# Side-chain swaps in a minibinder against arsenate reductase

The target was arsenate reductase from Pseudomonadota, an enzyme that reduces arsenate to arsenite. The site was a patch of loops and helices rich in arginine and lysine.

Target sequence: MITYWHNPRCSKSRAGLAFFEEKGVTVDVRLYQKDGPTLAELTKVQALLDVPAIQMMRRKDALFKELNLSADMDDAALLAAMAEHPALIERPIAFTATTARIGRPTEALAELL

Starting 65-residue minibinder: QYFFTEEEIKNMELNMRELDSMVLDIETPKEYRDFINFYRSIRPRMSRRDRRRLMRRLRRHLRNQ

Backbone model:
Amino acid sequence: MITYWHNPRCSKSRAGLAFFEEKGVTVDVRLYQKDGPTLAELTKVQALLDVPAIQMMRRKDALFKELNLSADMDDAALLAAMAEHPALIERPIAFTATTARIGRPTEALAELL
Amino acid sequence: QYFFTEEEIKNMELNMRELDSMVLDIETPKEYRDFINFYRSIRPRMSRRDRRRLMRRLRRHLRNQ
């Protein structure tokens, strides 16, 4: 089962859904800005992505600076910030029990098939 | 349908945070053209200050690519 963190206002997030639809793959859509991921979920997804927490974030978003975040903060602090403020989370992110990818470019999502 | 429909645009609540967020998503020439067409549709509903702010954000974003 693929879980898909979706923002309907984001064209890249819409492209990722279309990518799976075109391949006949059903995904479990989560509107993560409305139903925010927990710290535990974000920690698991970071482990699956195998990247520093900063690479899961929209660091150029004004909210990042407004919250006085920095790229050299500990992953734990950045994960906590994403749990509190889901708008900081890069999208789309899709994952299974074993694998996660950020859909930038959209074709990266093919690794979940 | 990767981009917003005309009905979605007409009914969209304009929020500068969301507009700035859309600018950050621009990576390709097609996405740039889509954004410019979108901007033309919403421009009449924006203040002059917000128009200047959004275009400044767009220019900065494009320089950093």

Every structure and binding effect described here was computed, not measured.

Initially, binder D25 formed salt bridges with target R58, R91 and R104, while binder F4 and M12 lay against target R9. Each step made swaps in the parent sequence, meaning the best binder design so far.

## Step 1: R17E and S21D

Judged against the parent sequence, R17E with S21D conferred diminished predicted binding. In helix 2, binder R17 had paired with target E66, and binder S21 had hydrogen-bonded to target R58 and R91. The variant had no reliable pose and was dropped. Repulsion between the new glutamate and E66 was one possible cause.

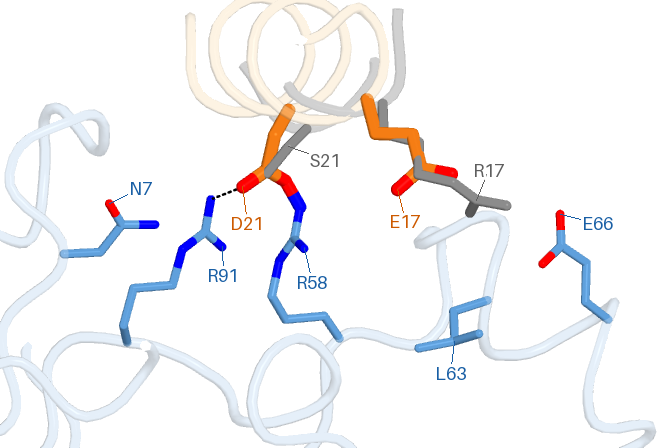
Binder swaps R17E and S21D, with old side chains gray and new ones orange, near target R58, E66 and R91 in blue. The close-ups each come from a single predicted structure, whose polar contacts are dashed; some don't hold up in repeat predictions, and the text doesn't count them.

## Step 2: E13P, R17Y and D34E

Of the parent sequence and the E13P/R17Y/D34E variant, the better predicted binder was the variant, by far. Binder loop residue E13 had only grazed target R9, whereas P13 made a backbone hydrogen bond to it. Binder Y17 traded a salt bridge for packing against target A62, L63 and E66, a partly nonpolar surface suited to a ring. In helix 3, binder E34 formed a salt bridge with target R14 that the shorter aspartate had lacked.

The pose also shifted: binder Y2 lost its contacts, while binder F4 gained target H6 and P8. All three swaps were carried forward, their separate contributions unknown.

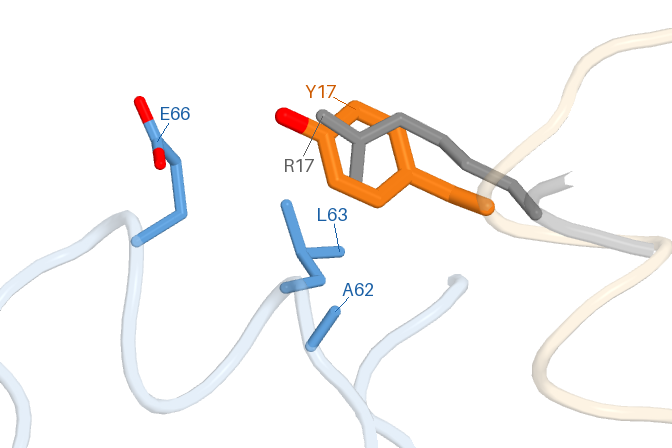
Binder swap R17Y beside target A62, L63 and E66.

## Step 3: F4M and F38G

For F4M with F38G, the predicted binding verdict was strongly unfavorable. Binder F4 had rested on target H6, P8 and L31, and binder F38 on target R9. No dependable pose emerged. Removing both rings probably cost packing, and glycine may also have loosened helix 3.

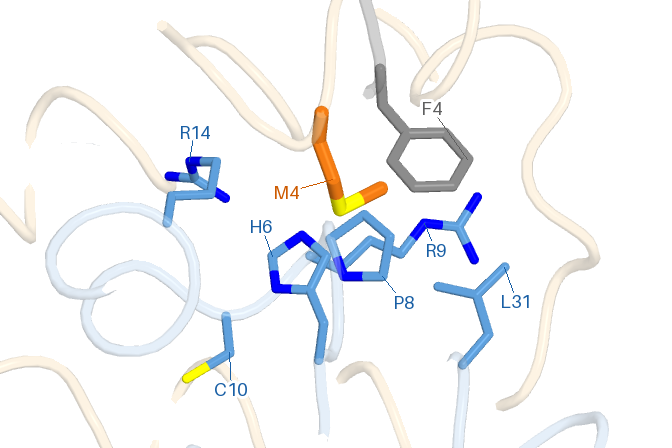
Binder swap F4M, laid onto the parent's pose, near target H6, P8 and L31.

## Step 4: I9E, M12P and Y17E

The I9E/M12P/Y17E variant, set against the parent sequence, was a much weaker predicted binder. Binder I9 and M12 had covered target P8 and made backbone hydrogen bonds with target R9. The variant could not be placed reliably. Charges plausibly suited the packing positions poorly, especially beside target E66, and proline may have distorted the loop.

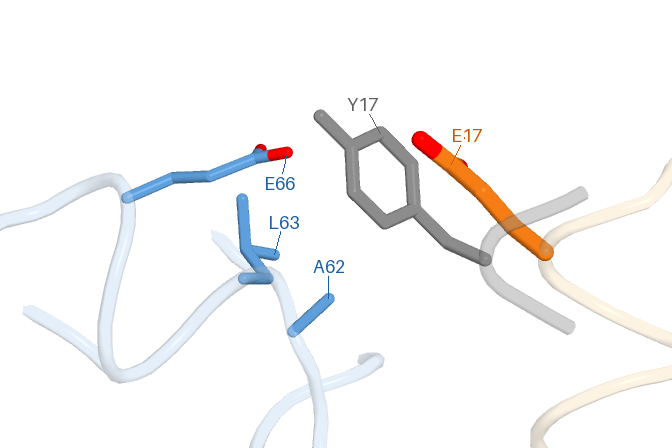
Binder swap Y17E beside target A62, L63 and E66.

## Step 5: Y17M and D25I

Relative to the parent sequence, Y17M with D25I conferred greatly diminished binding in the prediction. Isoleucine could not replace the charge by which binder D25 engaged target R58, R91 and R104, and methionine lacked the tyrosine ring. With the pose uncertain, either loss could have been responsible.

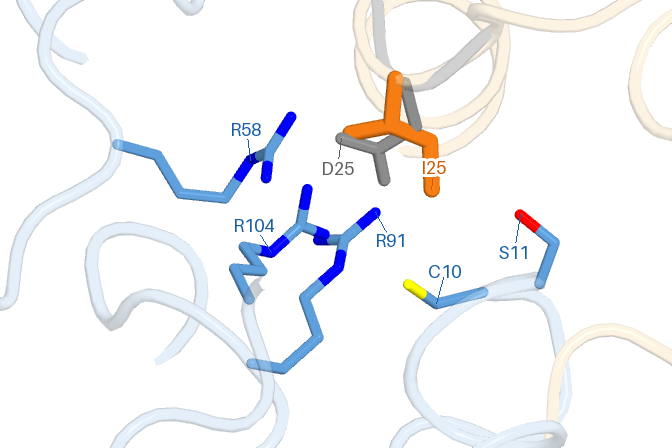
Binder swap D25I, laid onto the parent's pose, near target R58, R91 and R104.

## Step 6: I9Q and D25W

Between the parent sequence and the I9Q/D25W variant, the parent was predicted to bind far better. Glutamine made the binder's contact with target P8 and R9 more polar, while tryptophan offered the target's arginine cluster bulk without charge. These were plausible penalties, although no trustworthy pose was available to check them.

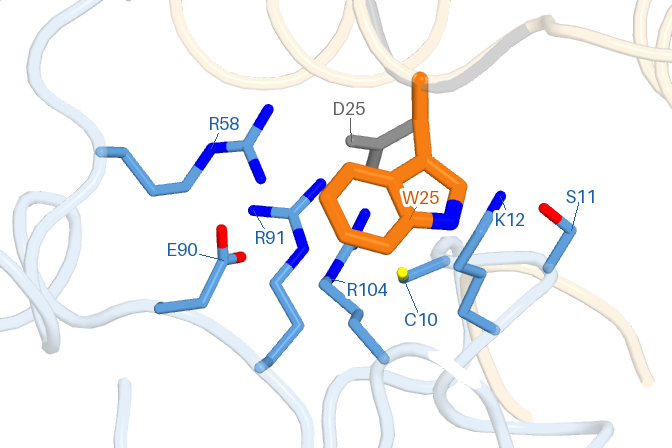
Binder swap D25W, laid onto the parent's pose, near target K12, R58, R91 and R104.

## Step 7: Y17F

For Y17F, the computed binding verdict was strongly unfavorable. Binder F17 still touched target A62 and L63 but no longer E66; elsewhere, binder Q1 lost target V25 and binder F4 lost target H6. Because only a hydroxyl was removed, this suggested that tyrosine's polar tip mattered, perhaps by suiting the patch's acidic edge.

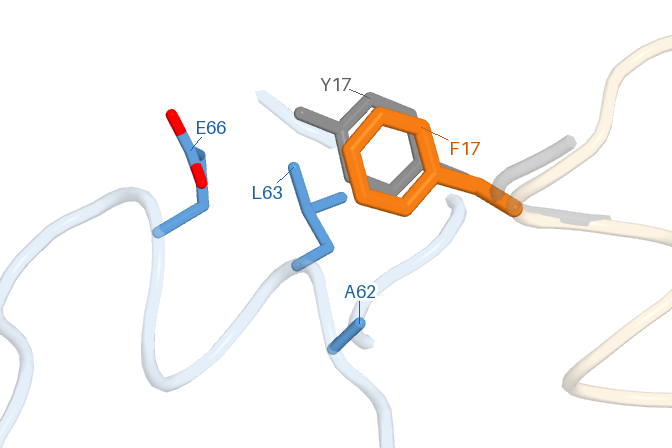
Binder swap Y17F beside target A62, L63 and E66.

## Step 8: M12L, E18N and R45M

The M12L/E18N/R45M variant was predicted to be a much weaker binder than the parent sequence. Binder M12 had contacted target P8 and R9, and binder E18 had hydrogen-bonded to target N7. The new pose was unresolved. Any relief from removing the charge of binder R45 near target R9 was apparently outweighed.

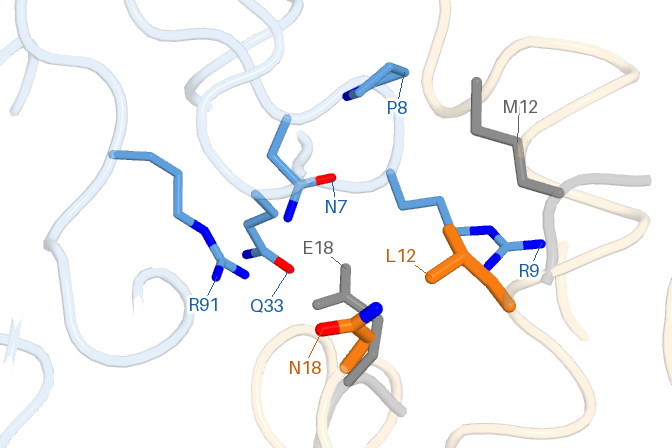
Binder swaps M12L and E18N, laid onto the parent's pose, near target N7, P8 and R9.

## Step 9: N11T and E34R

Judged against the parent sequence, N11T with E34R conferred sharply reduced predicted binding. Binder N11 had only brushed target R9, but binder E34 had paired with target R14. Charge reversal was thus the likelier cause, though the variant gave no reliable pose.

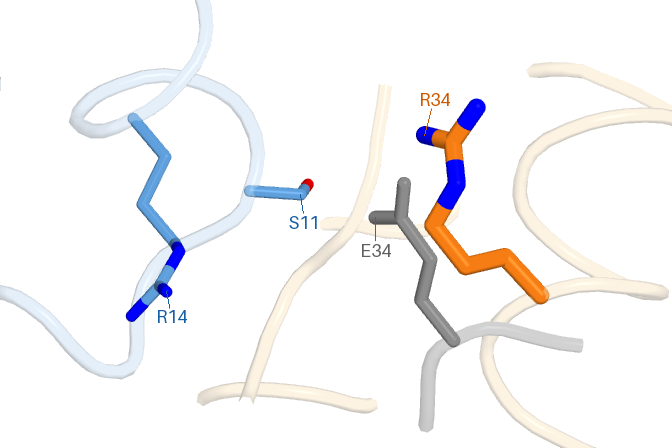
Binder swap E34R beside target S11 and R14.

## Step 10: L14K, D25S and E31Q

Of the parent sequence and the L14K/D25S/E31Q variant, the parent was much the better modelled binder. The swaps neutralized binder D25, which had faced the arginine cluster, and binder E31, a partner of target K12, while adding lysine near target R9. No clear pose remained, consistent with a poorer charge match.

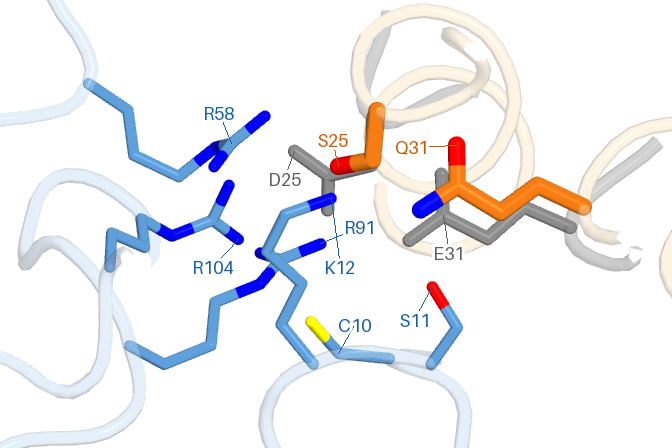
Binder swaps D25S and E31Q, laid onto the parent's pose, near target K12, R58, R91 and R104.

## Step 11: Q1S, I9W and L14D

For Q1S, I9W and L14D together, the predicted binding verdict was heavily unfavorable. Binder Q1 had hydrogen-bonded to the backbone of target V25, whereas S1 merely skimmed target P8. Neither W9 nor D14 of the binder held a lasting contact. Tryptophan may have been too large for isoleucine's place against target P8 and R9.

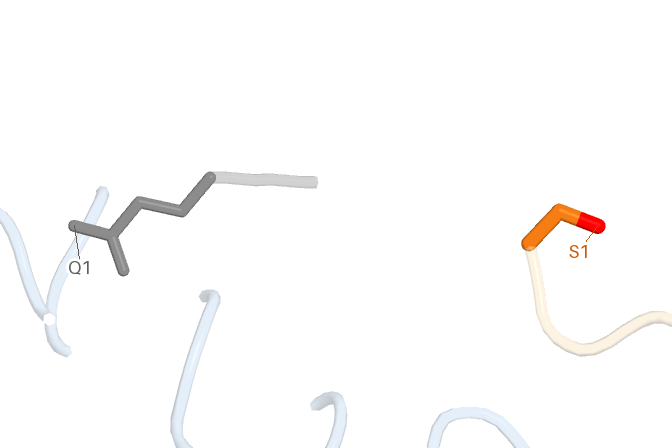
Binder swap Q1S, with the old binder laid onto the new pose and no target residue close enough to draw.

## Step 12: S41R

The S41R variant, set against the parent sequence, was a stronger predicted binder. Neither side chain at this helix 3 position steadily touched the target, so direct contacts did not explain the gain. Elsewhere, binder F3 gained target R14, binder F4 exchanged target H6 and L31 for R9, and binder Q1 lost its hydrogen bond. S41R joined the parent sequence.

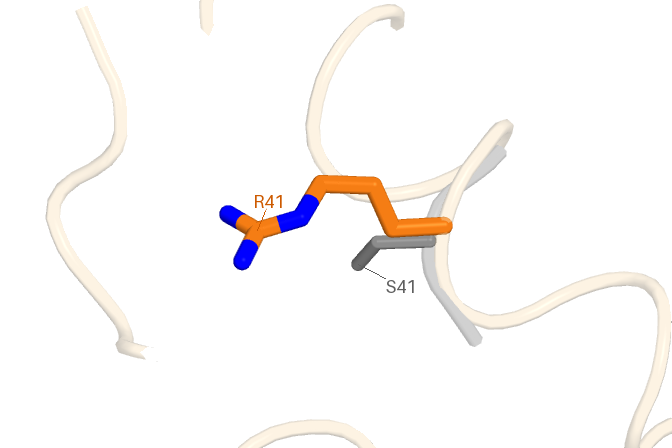
Binder swap S41R, with no target residue close enough to draw.

## Step 13: F3R and M22E

Compared with the parent sequence, F3R with M22E conferred much poorer computed binding. Binder F3 and M22 had lain against target R14 and R9, respectively, and the variant lacked a credible pose. Arginine offers a packing surface as well as a charge, which may explain why nonpolar partners had suited these positions.

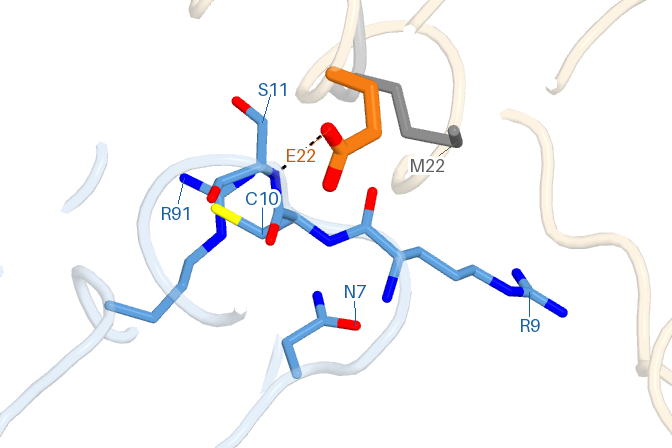
Binder swap M22E near target N7, R9 and R91.

## Step 14: F3G, D25E and E31T

Between the parent sequence and the F3G/D25E/E31T variant, the far better predicted binder was the parent. Glycine removed the ring that had met target R14, and threonine removed a charge paired with target K12. Binder E25 stayed acidic but was longer. Its fit could not be judged, since the pose was uncertain.

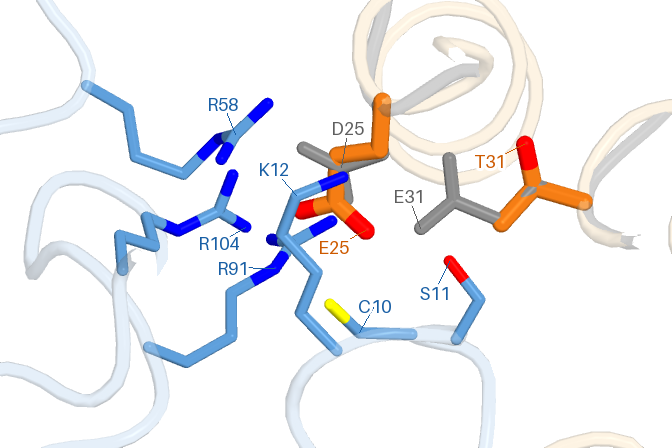
Binder swaps D25E and E31T, laid onto the parent's pose, near target S11, K12, R58 and R91.

## Step 15: M12Y

For M12Y, the modelled binding verdict was strongly unfavorable. Both side chains lay against target R9, so the contacts left the result unexplained. Flexible methionine may have fitted this binder loop better than a rigid ring.

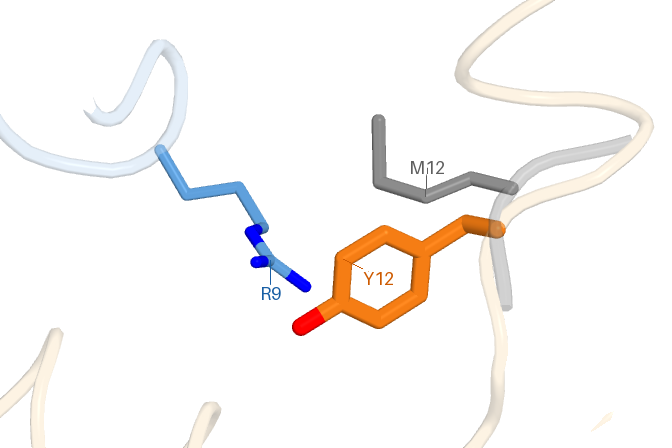
Binder swap M12Y beside target R9.

## Step 16: L24P, D25E and E34A

The L24P/D25E/E34A variant, set against the parent sequence, was a far weaker predicted binder. Binder L24 had leaned on target K60 and D61, and proline there risked disrupting helix 2. Alanine removed the acid paired with target R14. No firm pose resulted, and the effect of D25E again could not be separated.

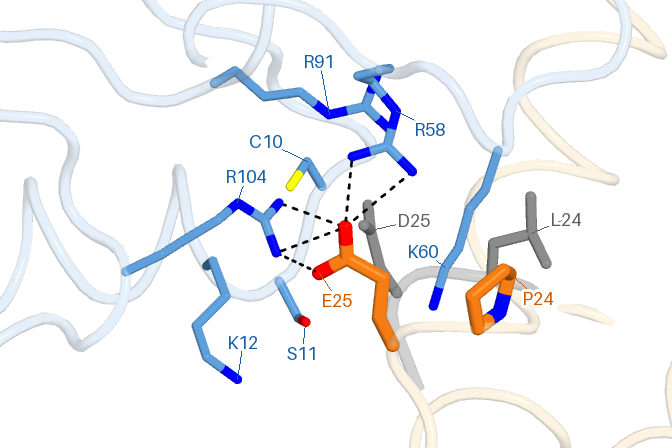
Binder swaps L24P and D25E near target R58, K60, R91 and R104.

## Step 17: M22W

Judged against the parent sequence, M22W conferred greatly diminished predicted binding. Binder W22 still met target R9 from helix 2, but binder P13 lost its backbone hydrogen bond to that arginine. The larger side chain may have disturbed the fit around it.

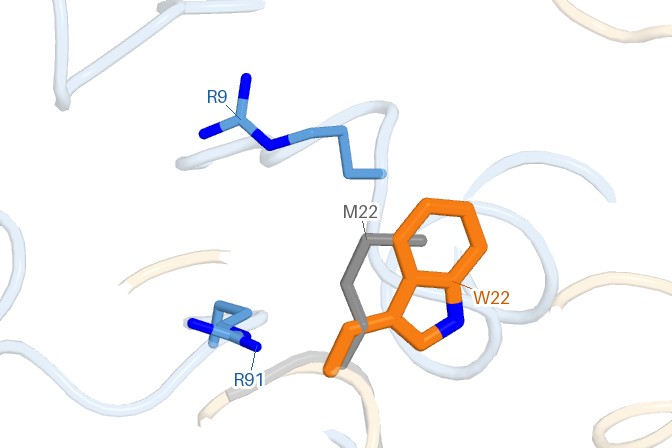
Binder swap M22W beside target R9 and R91.

## Step 18: P13Y

Of the parent sequence and the P13Y variant, the parent was expected to bind much better. The backbone hydrogen bond to target R9 survived, so contacts did not account for the difference. Proline's rigidity may have helped to shape the binder loop.

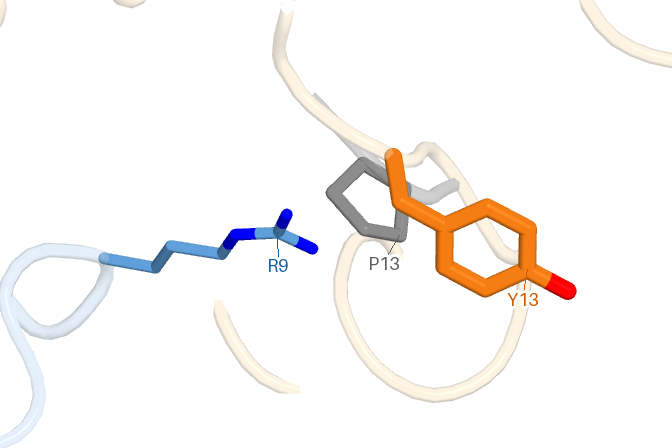
Binder swap P13Y beside target R9.

## Step 19: Y2E and N15S

For Y2E with N15S, the predicted binding verdict was favorable. Neither binder loop position held a steady target contact before or after. Elsewhere, binder E18 gained a hydrogen bond to target N7, while binder P13 lost its bond to target R9. Added negative charge or altered loop shape may have helped indirectly. Both swaps were kept.

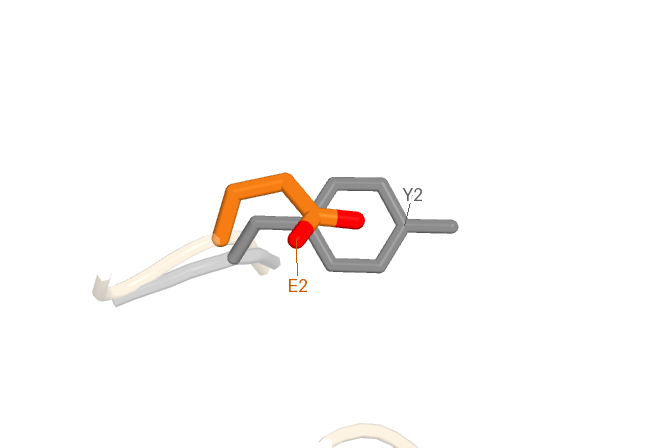
Binder swap Y2E, with no target residue close enough to draw.

## The resulting design

The best design came from step 19 and carried Y2E, E13P, N15S, R17Y, D34E and S41R. It was predicted to bind far better than the starting design, with a confidently modelled interface.

Final sequence: QEFFTEEEIKNMPLSMYELDSMVLDIETPKEYREFINFYRRIRPRMSRRDRRRLMRRLRRHLRNQ

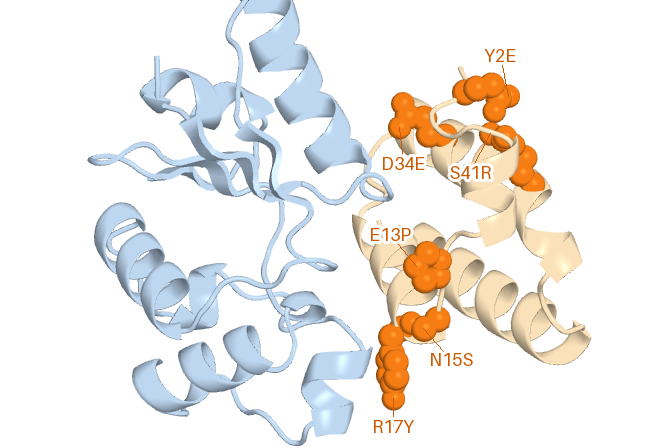
The final complex, with the target pale blue, the binder pale orange and side chains that differ from the start as orange spheres.

## What the predictions favored

The predictions favored acidic side chains facing the target's positive charges: binder D25 at target R58, R91 and R104, binder E27 and E31 at target K12, binder E34 at target R14, and binder E18 at target N7 and R9. Binder S21 added hydrogen bonds to target R58, D61 and R91. None was swapped alone, so these roles were inferred from contacts and combined swaps.

Packing mattered too. The favored binder set F3 against target R14, F4 against target P8 and R9, and L24 against target K60 and D61. Single swaps gave the clearest preferences in the binder: tyrosine over phenylalanine at 17, methionine over the aromatic residues tried at 12 and 22, proline over tyrosine at 13, and arginine over serine at 41, despite its lack of steady contact.

The predictions argued against crowding target R9 with larger rings or removing the hydroxyl of binder Y17. Less directly, they argued against neutralizing or reversing the interface acids, replacing binder I9, and putting proline or glycine into the contacting helices.